Designing a small helical binder for CotH

A phenylalanine on a loop marks one edge of this site on the spore coat protein CotH from Morganellaceae. Beside it runs a face of strands rich in aromatic and aliphatic side chains.

The target sequence, possibly a single domain, is: MKNKFYLIFIFLFSFKAFSHCGNKVNLKDGINLIDLNGDGKKDVVFYAKFENNTSHPSNTLTVFMKNESGKFNIVPLPNDIGFTWFDFKLSASEIKTQDYELRVKNGVYYIVFFHKKNNDDDIFGEYPVEFIKYDIKYNNEVPGISNYYWNYTKSYLTKKKYKNASDAITEYNIECSL

The starting binder is: MSSEELREELNKLFEKFQQFLAEHQQNGQANDPKMRAEIQGYVDALNALITKFMEEEEEEEEEEEES

In silico complex, binder last:
């Protein structure tokens, strides 16, 4: 009786933990119309290549949220450093040092940003990868100004080291399921 | 203007905006007041075009459902 209840609880927790990972959203080049916050109104996700003076153009993602007045507000990156998410590969290699994924779970969209945490000049080395989850939030504390932002929710630093940050996604998907 | 023509105009403006943002991010000068003013100019222009594009897309969908 007690052991069956405990096993049922563990099984249910594990099953729901798999659903916590969300699914990667497939974006087409240019304008994507997506209801990002579930309000029934389409928002704009602009997905485009950016020439970054390397052999690997970055894929960029820029978000405009439709506010209550029907006006679109650009959503800045966390920490006031820009307005577009981008990936980066080292020139003449397959080594990705940072990337992002737009994911959806139960109709809720979010960004998972990830990057190698290197502490020295060896940019080709193996390092832990930090995964950071951001949700879209609205701040209604400033009258007359709509204020959408990427809100930090949690992060995960991988236990293993990786040369290519994309190889760490499997470890992240296991962790987010737990 | 058709939704296809509006999409092309939007893509052109977005490409200019992304090039502007990336150049300033590469140069490490994200907090320059002139940069902030130019960003607002791009956002205002994009807002106007996005609004027109979405209205045209919605109108085209309604016509297809009526047929």

All structures here are computer models, and all binding effects are predicted from them rather than measured.

The binder uses two helices. The first lays Phe14 across target Ile31, Val44, Phe46 and Phe64, and brings Leu21 to the loop phenylalanine, Phe83. The second sets Ile50 and Met54 against target Phe72. Each candidate is built on and compared with the baseline, the best design so far. All mutations are in the binder.

We begin with Met54 to Trp, whose predicted effect on binding is neutral. On the second helix, methionine meets target Leu33, Lys42 and Phe72. Tryptophan keeps Leu33 and Phe72 but loses Lys42, so the extra bulk seems tolerated without being useful. The baseline stays.

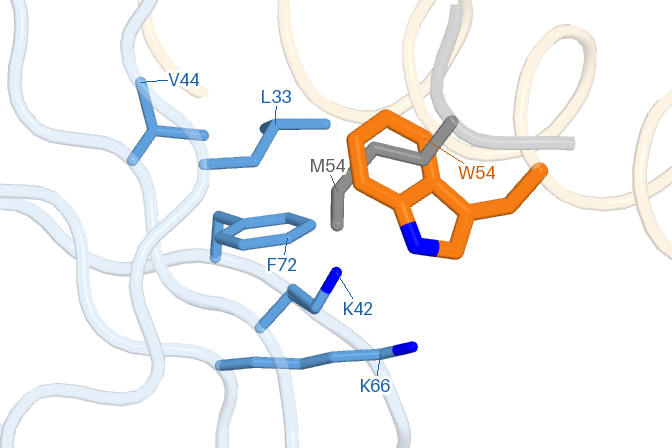
Met54 to Trp is shown near target Leu33, Lys42 and Phe72, with the old side chain gray, the new one orange and target residues blue. Dashes in these pictures mark polar contacts in a single prediction; only those that persist from model to model count as bonds in the text.

Gln19 to Asp with Met54 to Phe should come out about level with the baseline. Position 19, on the first helix, only grazes target Phe50, and aspartate adds a faint brush with Lys49. Phenylalanine keeps methionine's partners, suggesting that either hydrophobic side chain serves. Neither mutation is kept.

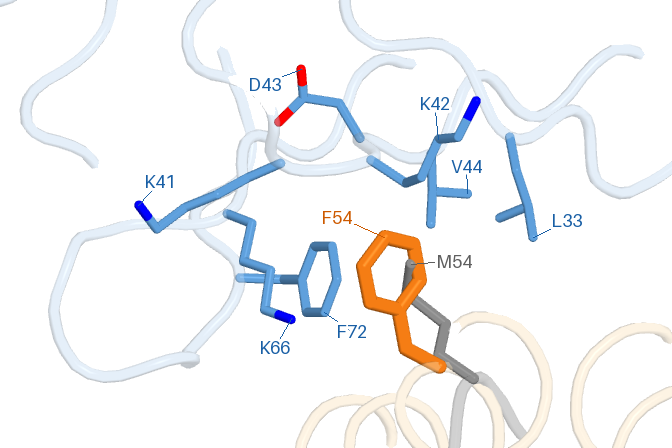
Met54 to Phe is shown near target Leu33, Lys42 and Phe72.

With Gln19 to Glu and Phe53 to Pro, predicted affinity is far lower, and the model cannot place the binder reliably. Gln19 had little contact to lose, while Phe53 rested against target Leu33. Proline lacks the backbone NH that a helix needs, making it the likelier culprit, though the pair is not separated. Both are dropped.

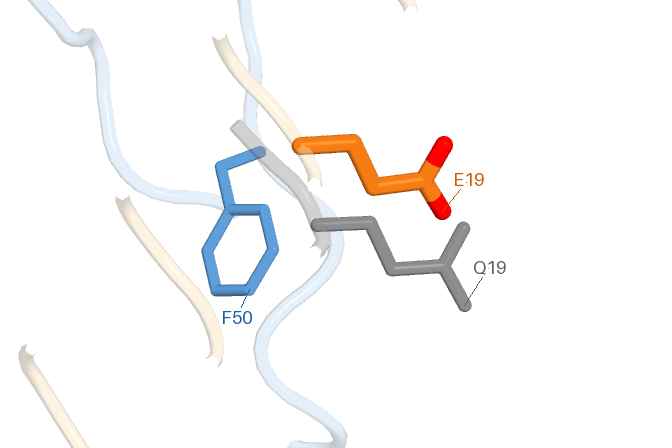
Gln19 to Glu is shown beside target Phe50.

Gln25 to Arg is predicted to strengthen binding. Glutamine, on the first helix, lay against target Gly82, whereas arginine just reaches Phe86. That faint contact explains little. Elsewhere, binder Phe17 and Val43 gain contact with target Phe83 while Asn47 loses its hydrogen bond to the Phe72 backbone, so the benefit may come from a shift in seating. Arg25 enters the baseline.

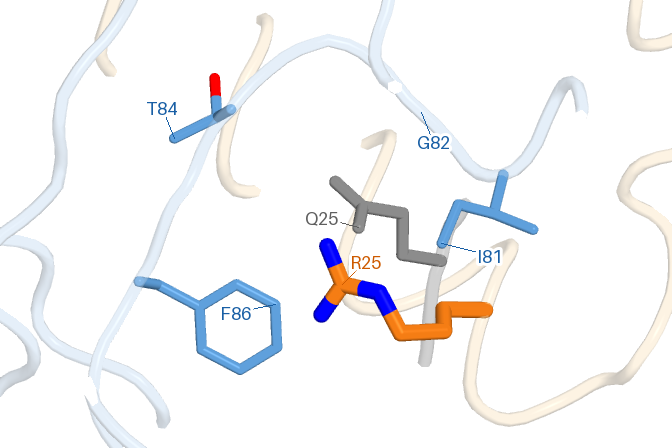
Gln25 to Arg is shown near target Gly82, Thr84 and Phe86.

For Ile50 to Gln, the predicted effect is strongly unfavorable. Isoleucine sits on the second helix among target Val44, Phe64 and Phe72, and with glutamine no dependable binding arrangement emerges. A polar amide there would probably give up water without finding hydrogen-bond partners. This mutation comes alone, so it is good evidence for keeping Ile50.

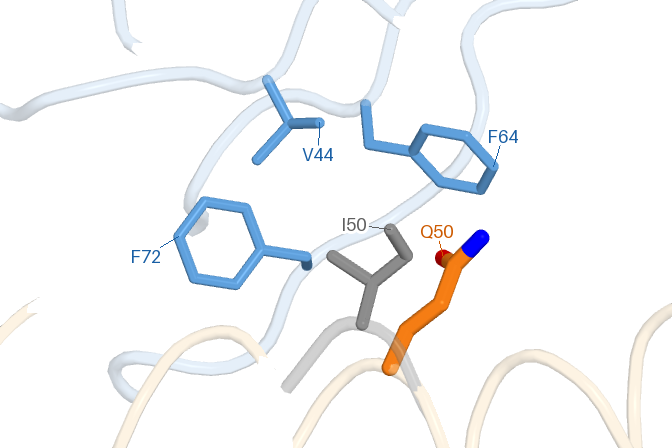
Ile50 to Gln, laid onto the baseline's pose, is shown with target Val44, Phe64 and Phe72.

Leu46 to Val with Phe53 to Leu is expected to fall behind the baseline. Both shrink side chains on the second helix. Valine still meets target Phe64, but leucine only skims Ile31, where phenylalanine made firm contact. Binder Phe17 and Val43 also lose target Phe83. Looser packing could explain the decline, and the pair is discarded.

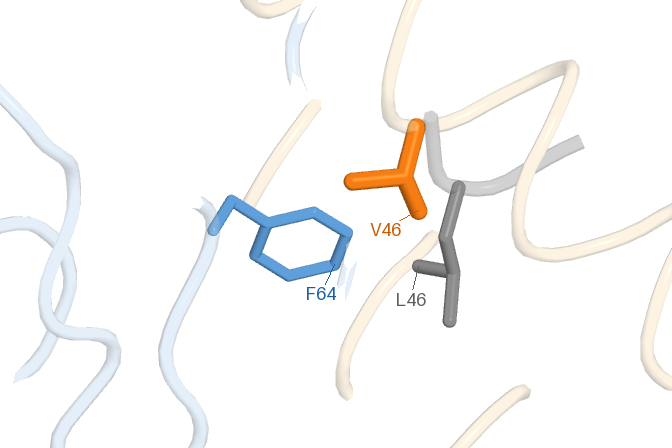
Leu46 to Val is shown beside target Phe64.

With Gln18 to Asn and Met54 to Tyr, predicted affinity is lower. On the first helix, asparagine keeps the hydrogen bond to target Thr60 but loses glutamine's snug contact with it. Tyrosine trades target Val44 for Lys42 and bonds to that lysine's backbone. A new hydrogen bond evidently need not improve a design, although we cannot assign the loss to either mutation. The baseline stands.

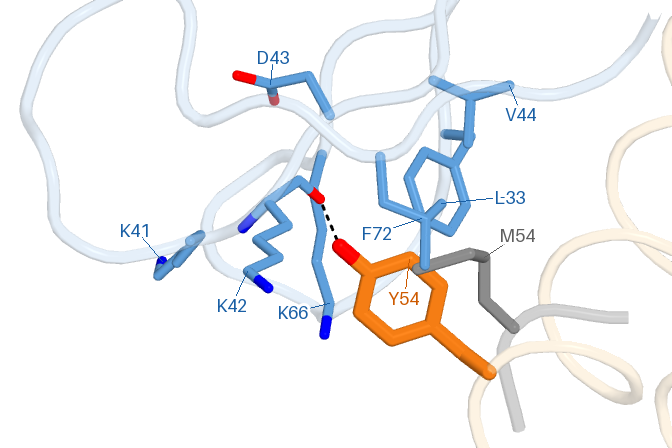
Met54 to Tyr is shown near target Lys42, Val44 and Phe72.

Phe14 to Lys with Ile39 to Val is predicted to weaken binding greatly, leaving the binder without a trustworthy placement. In the baseline, Phe14 covers target Phe46 and Thr62, and Ile39, on the second helix, touches Phe83. Burying a charge on that largely nonpolar face is probably the greater cost, though shortening Ile39 may contribute. Neither is kept.

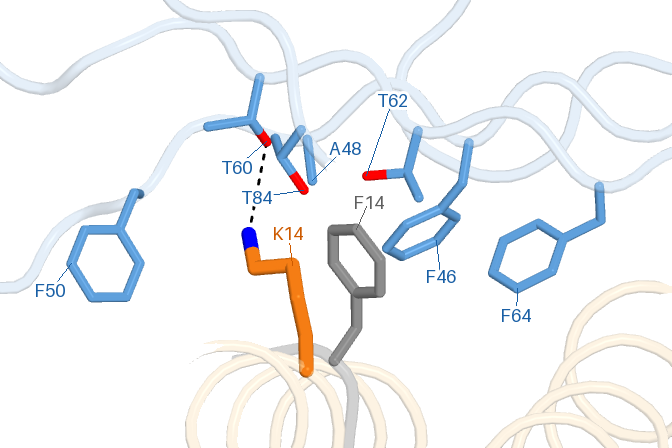
Phe14 to Lys is shown near target Phe46, Thr62 and Phe64.

For Leu21 to Glu with Ala22 to Met, the predicted effect is strongly favorable. In the baseline, leucine only brushes target Phe83. Glutamate lies against it and hydrogen-bonds to the backbone of Phe83 and Thr84, as well as the Thr84 side chain. Loops often leave backbone NH groups free, and a carboxylate suits them. Methionine keeps alanine's contact with target Phe50 and extends to Thr84 and Phe86. Binder Arg25 and Arg36 also gain backbone bonds to target Thr84 and Asp80, respectively. The mutations share the credit, and both join the baseline.

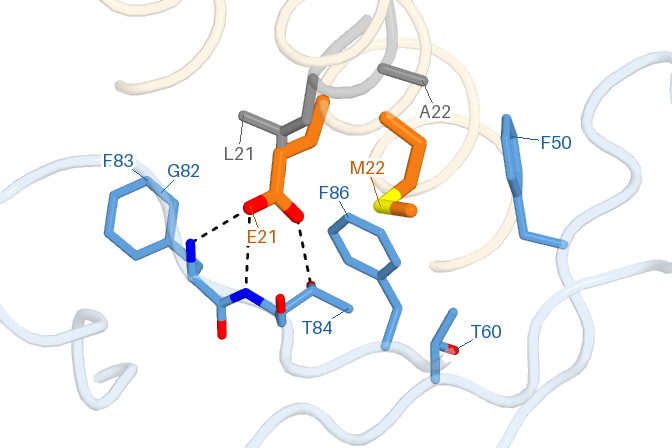
Leu21 to Glu and Ala22 to Met are shown with target Phe50, Phe83, Thr84 and Phe86.

Glu21 to Asp with Phe53 to Tyr should trail the baseline in predicted binding. Aspartate reproduces glutamate's loop interactions, and tyrosine settles against target Ile31, which phenylalanine now only grazes. These contacts do not explain the decline. The shorter acid might strain to reach, or the added hydroxyl might be poorly accommodated. Both are dropped.

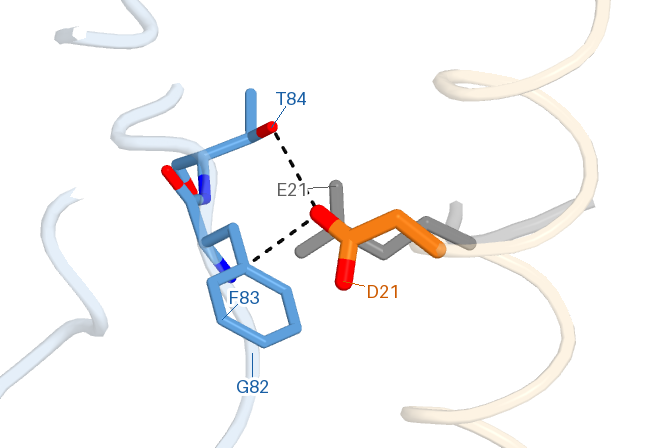
Glu21 to Asp is shown beside target Gly82, Phe83 and Thr84.

With Gln18 to Leu and Asn47 to Ser, predicted affinity is higher. Leucine gives up the hydrogen bond to target Thr60 and the contact with Phe50, instead resting against Thr60, whose methyl group offers a nonpolar surface. On the second helix, asparagine touched target Phe72 and Asn73 and bonded to the Ile74 backbone; serine bonds to the Phe72 backbone instead. Binder Ile50 also gains target Phe46, so the smaller residue may allow closer seating. The pair is carried forward, with neither isolated as the cause.

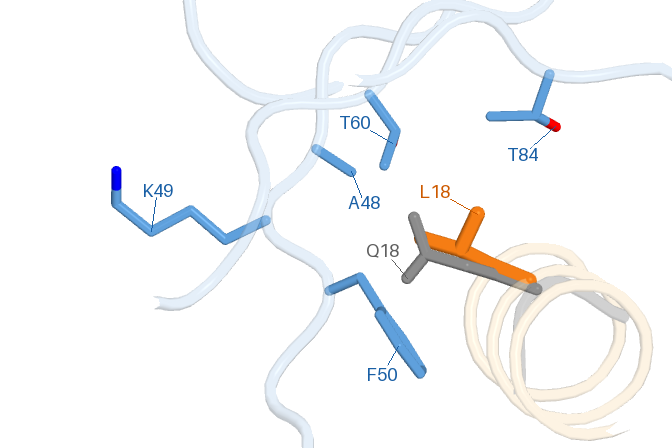
Gln18 to Leu is shown near target Phe50 and Thr60.

Asn31 to Asp is predicted to leave binding essentially unchanged. Neither residue, in the binder's connecting loop, holds a steady contact with the target. A distant salt bridge from binder Glu58 to target Lys66 disappears at no apparent cost. The baseline stays.

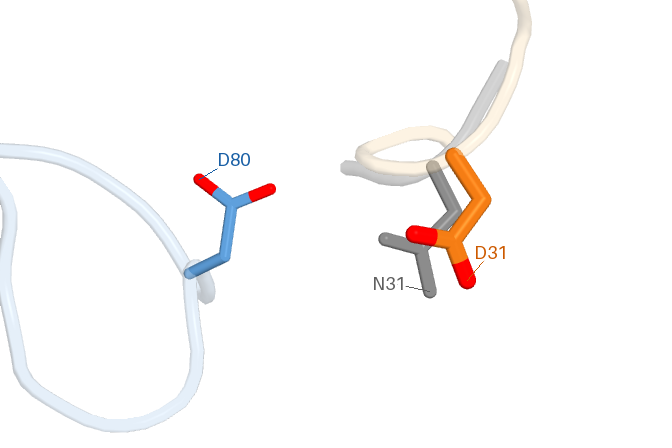
Asn31 to Asp is shown with target Asp80.

For Glu23 to Asn with Thr51 to Val, the predicted effect is neutral. Either residue at position 23 touches target Phe50. On the second helix, threonine skims target Gly70, Lys71 and Phe72, while valine meets Phe72 more fully. Losses elsewhere, including binder Glu21's bond to the Thr84 backbone, may offset that gain. Neither is kept.

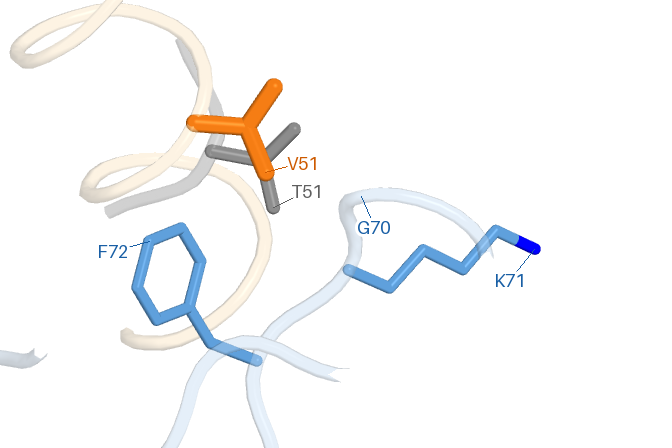
Thr51 to Val is shown near target Gly70, Lys71 and Phe72.

Phe14 to Tyr with Met22 to Ile should bind about as well as the baseline. Tyrosine preserves the ring's contacts with target Phe46 and Thr62, adds Ala48, and hydrogen-bonds to Thr60 and Thr62. Isoleucine holds target Phe50 and Phe86 but loses Thr84. The effects may cancel, or both may be small. The baseline is retained.

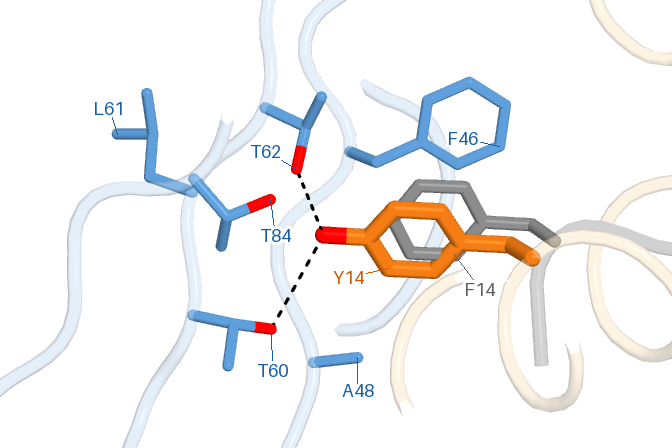
Phe14 to Tyr is shown near target Phe46, Thr60 and Thr62.

With Val43 to Ile, predicted affinity is about the same. On the second helix, isoleucine keeps valine's contact with target Ile74 and reaches Phe83, while binder Glu21 loses its bond to the Thr84 backbone. There seems to be room for the extra carbon but little reward, so Val43 stays.

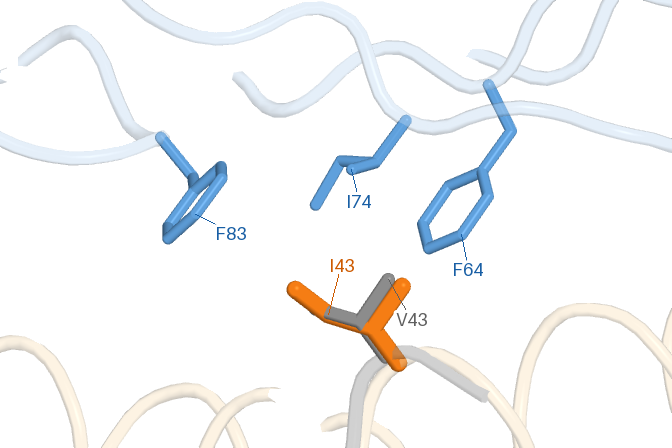
Val43 to Ile is shown near target Ile74 and Phe83.

The best design overall carries Gln18 to Leu, Leu21 to Glu, Ala22 to Met, Gln25 to Arg and Asn47 to Ser. It is predicted to bind far better than the starting design, with a confidently modelled interface.

Its sequence is: MSSEELREELNKLFEKFLQFEMEHRQNGQANDPKMRAEIQGYVDALSALITKFMEEEEEEEEEEEES

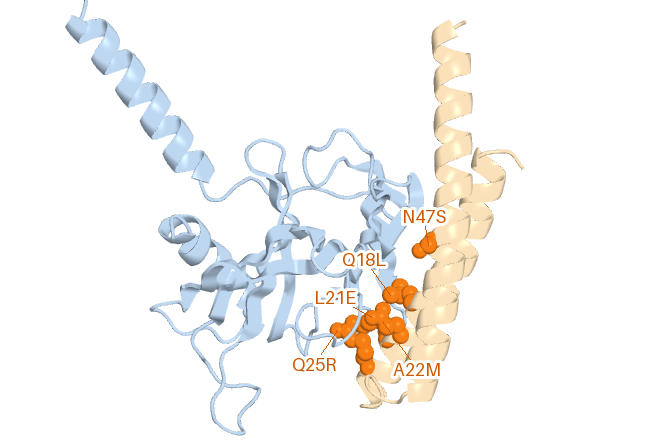
The final complex shows the target in pale blue, the binder in pale orange and side chains that differ from the start as orange spheres.

The predictions favor a binder that covers the target's strands with hydrophobic side chains. They support isoleucine at binder position 50 against target Phe46, Phe64 and Phe72, and an aromatic ring at 14 over Phe46 and Thr62. Leucines fit at 18 and 46, while 54 accepts methionine or a large hydrophobic ring. Along the strand edge, a small serine at 47 can bond to the Phe72 backbone.

At the target's loop, they favor mixed chemistry: glutamate at 21 for hydrogen bonds to Phe83 and Thr84, methionine at 22 spanning Phe50 and Phe86, and arginine at 25 alongside. They argue against a polar residue at 50 and, less directly because those mutations came in pairs, against charge at 14, proline within the second helix, and shrinking the side chains at 46 and 53 together.